Student: The target is methylated-DNA--[protein]-cysteine S-methyltransferase from Secundilactobacillus: MTTYYQTQLPVNGQLTWLAGTATELVFVGTPGNIADTPVSFLPKITFVEGVPPILTETAAALTAYFNGQTKKLRCPVTFVTGTVLQRQVWQYLLTSVQYGTRLTYSQLAEKIGKPKAIRAVATAVAKNPLLFVLPCHRVVRKDGSVGEYRGGIALKQHLLNIEQQNS

The starting nanobody, numbered sequentially, is: QVQLVESGGGLVQPGGSLRLSCAASGRGFSKIMINWVRQPPGKGLEWVSGIGSTSKVETYADSVEGRFTIIRDNDKKMVYLQMTSLKTEDTAVYYCAKGPFGLPASQYDYEGQGTQVTVSS

This is the structural model for those sequences.
């Protein structure tokens, strides 16, 4: 029986919902948005309140990311939702899209071997369960506009700006 | 409470390798995050790397990513910094300190005297 913990922790000074098992992260919410909860995003998972070390350590690693101290988030994750295609997109983002880089939705579709599935790829990017750790903010439209982001367009633009400044 | 002592520094040539040790004593080591921080000659403190209590979360400054590896052994109460491909810019006194990642380097409590690493041809 896997136990899923949830809690709010400060990430760079803003309360953020985080969730995971004792060993793997499953959810990172939008900093400062109390409504972006693990329960609302993953309604089939039963969460208990708790703070295993992985959650506090992830919050600290994210704070280091936001302040430019680290560019690579090395946090263990597991996917508890998503279609096969969505998990392929998330796995690619986790392993292959580096700090300060960008790619288009069509490039991402090509990279995962599904060049005709651009709409489905865009949906996967929008449904990212683990903000920042899966760097979907680095996926943009061909014309350079930022596209949708679960944390909101303003946050996506902010992340792109800070990564450009620190590259 | 945990007390940390650094060791393993020395003189190495550019491109060389060295492993620093951070030995812990006291209680609570297995529950804290540990960081390596360095002070280059005539400069302020610079955060280098951090490791979570379970060894599953690791963080690195961009300047050392890919060259340094932080390693934790809770049974021996040790944290190591394995340094490879050393550069003259890595010359510094290296400290280990408890505390969460992402703090300004000046905000950690430094208990040891540090260990000197000198990278010079």
């Amino acid at each position: 029986m896997t136990t899923y913990y949830q809690t709010q922790l400060p990430v760079n000074g803003q309360l953020t919902w985080l969730a995971g098992t004792a060993t793997e992260l499953v959810f990172v919410g939008t900093p400062g948005n109390i409504a972006d909860t693990p329960v609302s995003f993953l309604p089939k998972i039963t969460f208990v309140e708790g703070v295993p070390p992985i959650l506090t350590e992830t919050a600290a690693a994210l704070t280091a990311y936001f302040n430019g101290q680290t560019k690579k988030l090395r946090c263990p994750v597991t996917f508890v939702t998503g279609t096969v295609l969505q998990r392929q997109v998330w796995q690619y983002l986790l392993t292959s899209v580096q700090y300060g880089t960008r790619l288009t939705y069509s490039q991402l579709a090509e990279k995962i071997g599904k060049p005709k599935a651009i709409r489905a790829v865009a949906t996967a990017v929008a449904k990212n369960p683990l903000l920042f750790v899966l760097p979907c903010h680095r996926v943009v439209r061909k014309d350079g506009s930022v596209g949708e982001y679960r944390g909101g367009i303003a946050l996506k633009q902010h992340l792109l700006n800070i990564e450009q400044q620190n590259s | 409470q945990v007390q940390l002592v650094e060791s393993g520094g020395g003189l190495v040539q550019p491109g060389g390798s060295l492993r620093l040790s951070c030995a812990a004593s006291g209680r609570g080591f297995s529950k804290i995050m540990i960081n390596w921080v360095r002070q280059p000659p005539g400069k302020g403190l610079e955060w280098v790397s951090g490791i979570g209590s379970t060894s599953k979360v690791e963080t690195y400054a961009d300047s050392v990513e890919g060259r340094f590896t932080i390693i934790r052994d809770n049974d021996k109460k040790m944290v190591y910094l394995q340094m490879t491909s050393l550069k003259t810019e890595d010359t510094a006194v290296y400290y280990c300190a408890k505390g969460p990642f992402g703090l300004p380097a000046s905000q950690y409590d430094y208990e040891g005297q540090g260990t000197q690493v000198t990278v010079s041809s």

All structures and binding outcomes here are predicted, not measured.

Might K56L be expected to bind the target more poorly?

Tutor: No; it is predicted to bind far better and becomes the template. Binder Lys56 rests on target Pro76, while leucine also reaches target Thr23. A nonpolar side chain probably suits this loop patch, even though binder Glu58 and Gly102 lose backbone hydrogen bonds to target Arg74 and Gln69, respectively.

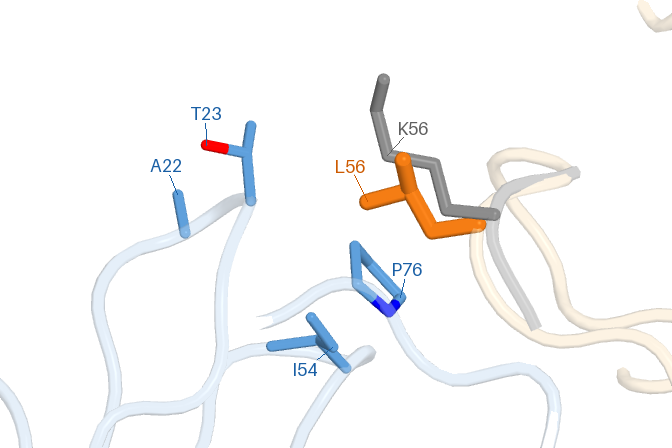
K56L, old side chain gray and new orange, with target Thr23 and Pro76 in blue. In every panel, a dashed line is a polar contact in that particular model; a bond that most other predictions lack is treated as absent in the text.

Student: Is M33H something I'd regret ordering?

Tutor: Probably; predicted binding gets far worse. Binder Met33 lies against the target's helical Thr56, Glu57 and Ala60, and histidine leaves no reliable pose. Its rigid, polar ring may fit poorly where flexible methionine settles.

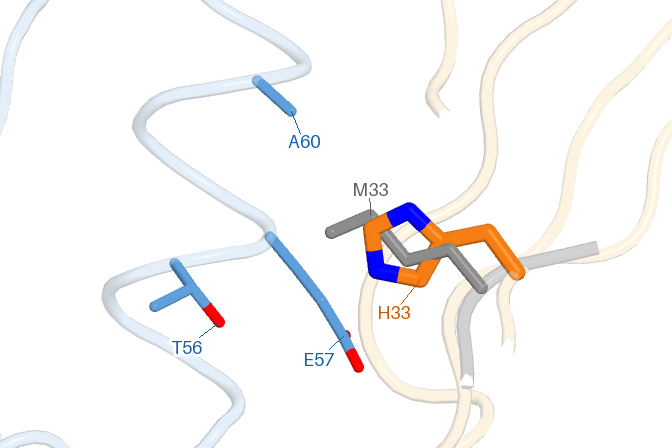
M33H beside target Thr56, Glu57 and Ala60.

Student: Does L56Q+F101Y+G102Q strengthen or weaken the complex?

Tutor: It greatly weakens the modelled complex, leaving its arrangement uncertain. In the template, Phe101 covers target Glu57, Ala60 and Ala61, and Gly102 makes a backbone hydrogen bond to target Asn67. Added polarity may hurt, but no edit is isolated.

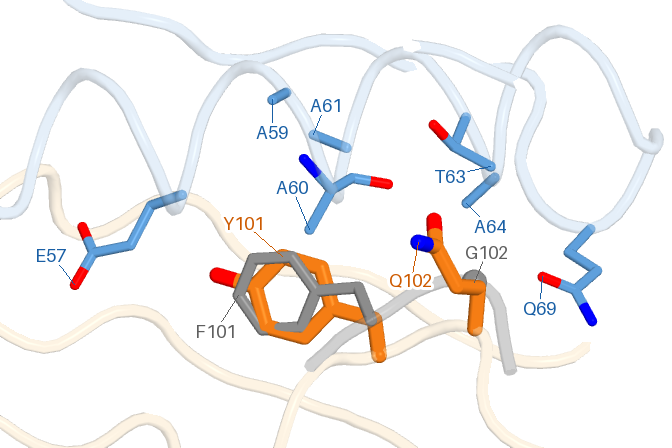
F101Y and G102Q near target Glu57, Ala60, Ala61 and Gln69.

Student: Would S53H+E58N+F101I be a stronger or weaker candidate?

Tutor: Much weaker, by prediction. Binder His53 touches target Pro53 and keeps the backbone hydrogen bond to target Glu57, but loses serine's side-chain bond. Binder Ile101 only grazes target Ala60, and position 58 stays marginal. Either loss could matter.

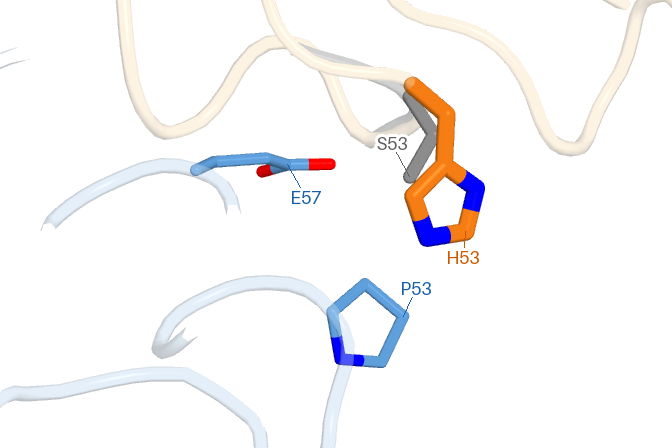
S53H beside target Pro53 and Glu57.

Student: Would I32L disrupt binding?

Tutor: No, predicted binding looks undisturbed. Neither side chain makes lasting contact with the target, and the template keeps Ile32.

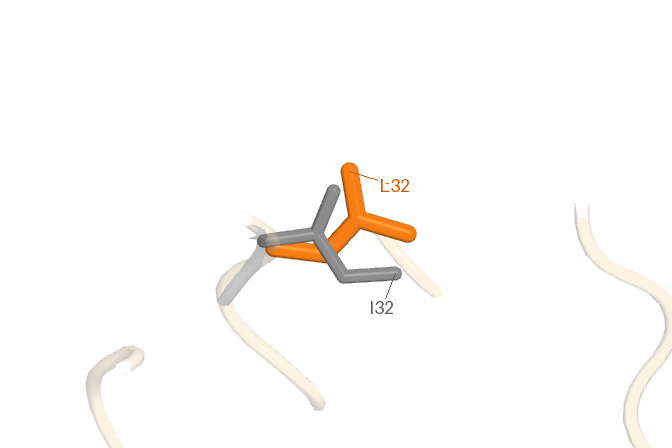
I32L, with no target residue close enough to draw.

Student: Might L56I+F101L+G102F bind more poorly?

Tutor: Yes, far poorer binding is expected, with no dependable placement on the target. The design reshapes the binder's Leu56 contact, removes its Phe101 ring and adds bulk at 102, and these effects cannot be separated.

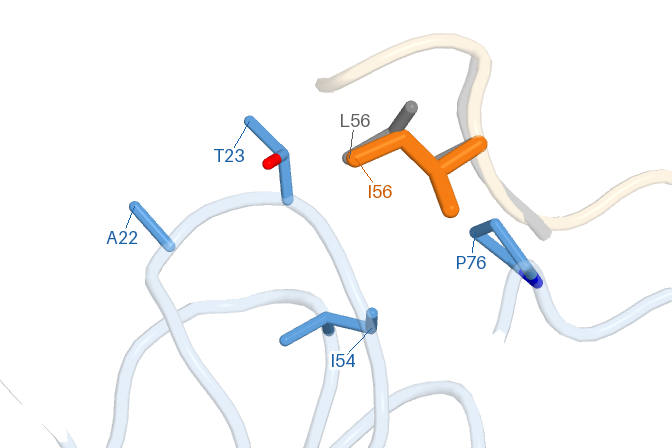
L56I beside target Thr23 and Pro76.

Student: Would I regret ordering M33I+E58G+G102L?

Tutor: Probably; computed binding falls sharply, and no convincing complex forms. Binder Glu58 only brushes target Arg74 in the template, so losing methionine's reach to the helix is a tempting explanation, but any of the edits could contribute.

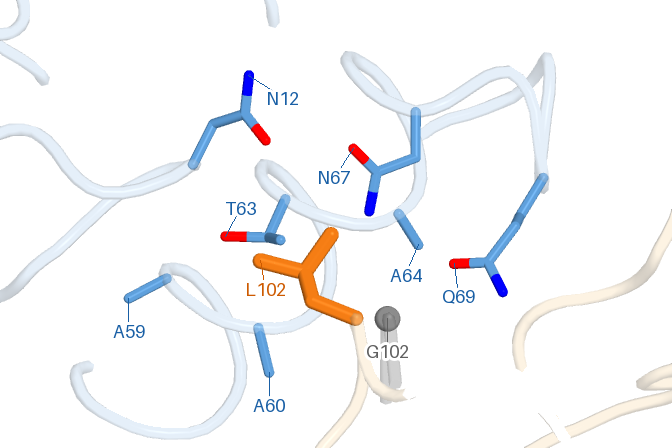
G102L laid onto the template's pose, near target Thr63, Ala64, Asn67 and Gln69.

Student: Does G102Y strengthen or weaken the complex?

Tutor: Neither, in the prediction. Binder Tyr102 trades the hydrogen bond to target Asn67 for packing on target Ala60, Thr63 and Ala64. The backbone bond to target Gln69 shifts from binder Leu103 to Phe101, binder Glu58 regains its bond to target Arg74, and binder Leu56 reaches target Ile54. Gains and losses seem to cancel, and Gly102 stays.

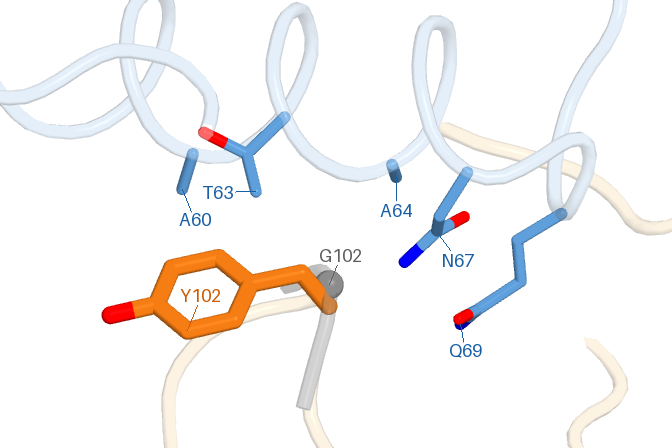
G102Y beside target Ala60, Thr63, Ala64 and Asn67.

Student: Is M33F+S53N+L103I a stronger or weaker candidate?

Tutor: Far weaker, the prediction suggests, with no trustworthy pose. Binder Met33 and Ser53 both meet target Glu57, so enlarging them may crowd the helix, though replacing binder Leu103 could also matter.

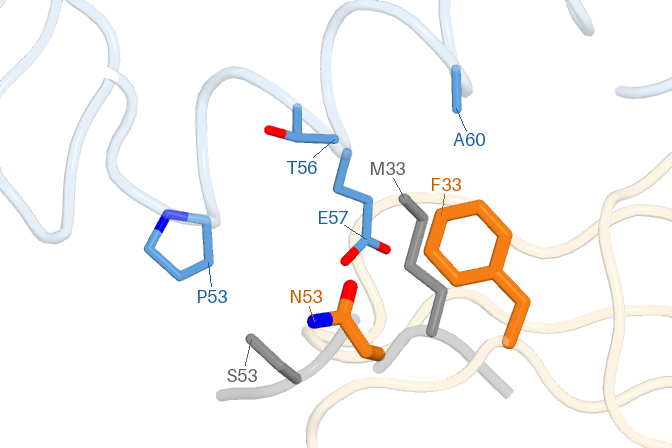
M33F and S53N near target Pro53, Thr56, Glu57 and Ala60.

Student: Would S53I disrupt binding?

Tutor: Yes, predicted binding is worse. The backbone hydrogen bond to target Glu57 survives, but the side-chain bond disappears. Isoleucine has no hydroxyl to offer the carboxylate, which probably explains the decline.

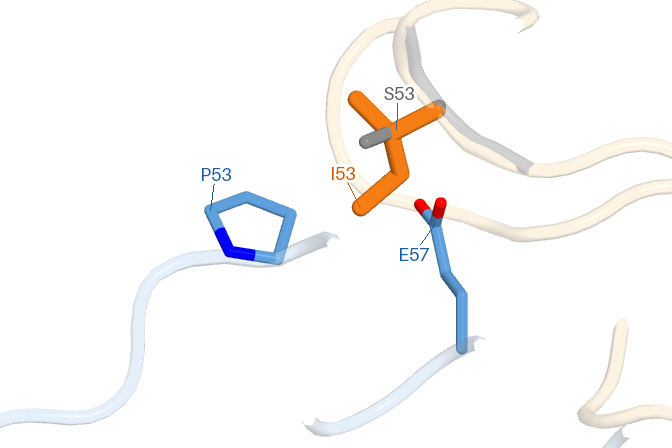
S53I beside target Pro53 and Glu57.

Student: Might M33Q bind more poorly?

Tutor: Yes, poorer binding is expected. Binder Gln33 still meets target Glu57 but loses Thr56 and Ala60, although binder Gly102 recovers its bond to target Gln69. Glutamine is roughly methionine's length, so nonpolar character seems to matter here.

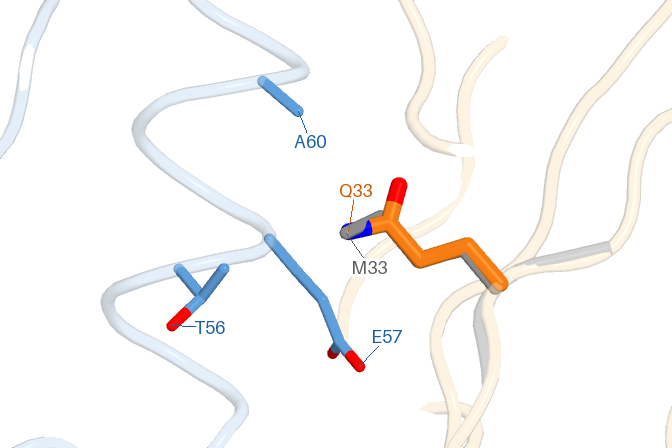
M33Q beside target Thr56, Glu57 and Ala60.

Student: Is I32L+V57I+T59V something I'd regret ordering?

Tutor: No, it improves predicted binding and becomes the template. Binder Ile57 keeps valine's contact with target Glu57 and adds Cys75. Binder Val59 sits on target Ala61 as threonine does, with a methyl replacing the hydroxyl. Since I32L is neutral alone and still makes no stable contact, better nonpolar packing from one or both of the others is the likely cause.

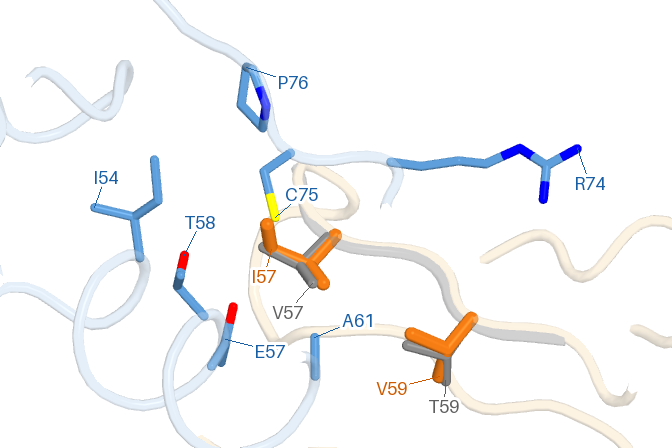
V57I and T59V near target Glu57, Ala61 and Cys75.

Student: Does S53T strengthen or weaken the complex?

Tutor: It is predicted to do neither. Threonine also carries a hydroxyl and preserves serine's hydrogen bonding to target Glu57, while binder Met33 picks up target Thr56. The template keeps Ser53.

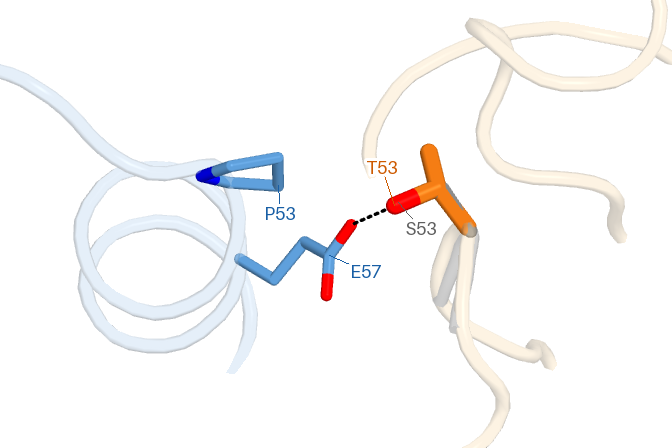
S53T beside target Pro53 and Glu57.

Student: Would S53R+L56Y+I57F be a stronger or weaker candidate?

Tutor: Much weaker, as modelled. Binder Phe57 spreads further, onto target Ile54, Thr58, Ala61 and Pro76. However, binder Tyr56 leaves target Thr23 and Pro76, binder Arg53 loses the side-chain bond to target Glu57, and binder Phe101 slips off that glutamate. Wider contact at one position apparently cannot offset these losses.

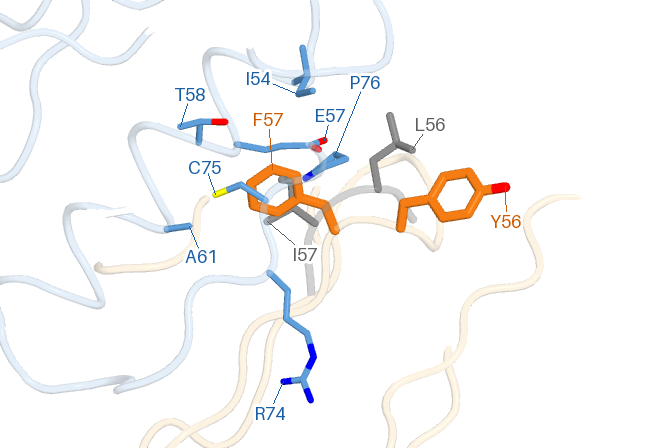
I57F and L56Y near target Ile54, Glu57, Arg74 and Pro76.

Student: Would G52K+I57V+V59I disrupt binding?

Tutor: Yes, severe disruption is predicted, with no settled pose. Binder Gly52 just skims target Glu57, so lysine may lack room despite its complementary charge. Shortening binder Ile57 and enlarging Val59 could also contribute.

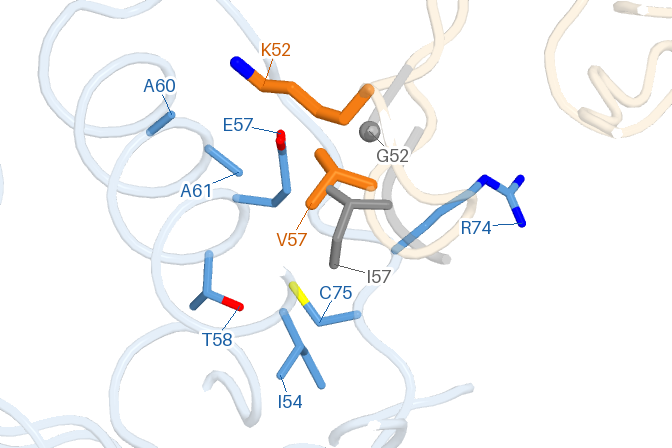
I57V and G52K near target Glu57, Ala61 and Cys75.

Student: Which design is best overall?

Tutor: The one carrying I32L+K56L+V57I+T59V, with a confidently modelled interface and far better predicted binding than the start: QVQLVESGGGLVQPGGSLRLSCAASGRGFSKLMINWVRQPPGKGLEWVSGIGSTSLIEVYADSVEGRFTIIRDNDKKMVYLQMTSLKTEDTAVYYCAKGPFGLPASQYDYEGQGTQVTVSS

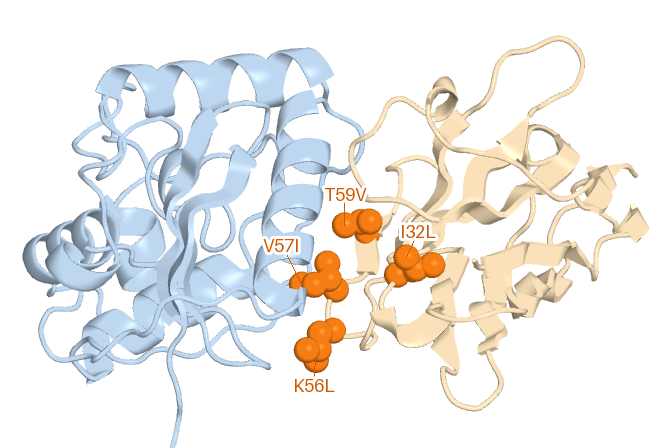
The final complex, target pale blue and binder pale orange, with the I32L+K56L+V57I+T59V side chains as orange spheres.

Student: What does this target want from a binder?

Tutor: The predictions favor nonpolar packing: binder Leu56 on target Thr23 and Pro76, binder Ile57 reaching target Cys75, and binder Met33, Val59 and Phe101 along the target helix bearing Glu57, Ala60 and Ala61. Binder position 53 suits a small hydroxyl side chain, serine or threonine, for target Glu57.

Polar contacts hold the adjoining loop. Binder Asp62 and Glu65 form salt bridges with target Lys71 and Arg74, though no edit tests them, and binder Tyr60, Gly102 and Leu103 supply backbone hydrogen bonds. Position 102 also tolerates tyrosine.

The predictions argue against histidine or glutamine at binder position 33 and against losing the hydroxyl at 53. Replacing binder Phe101 also looks risky, although that evidence comes only from combined edits.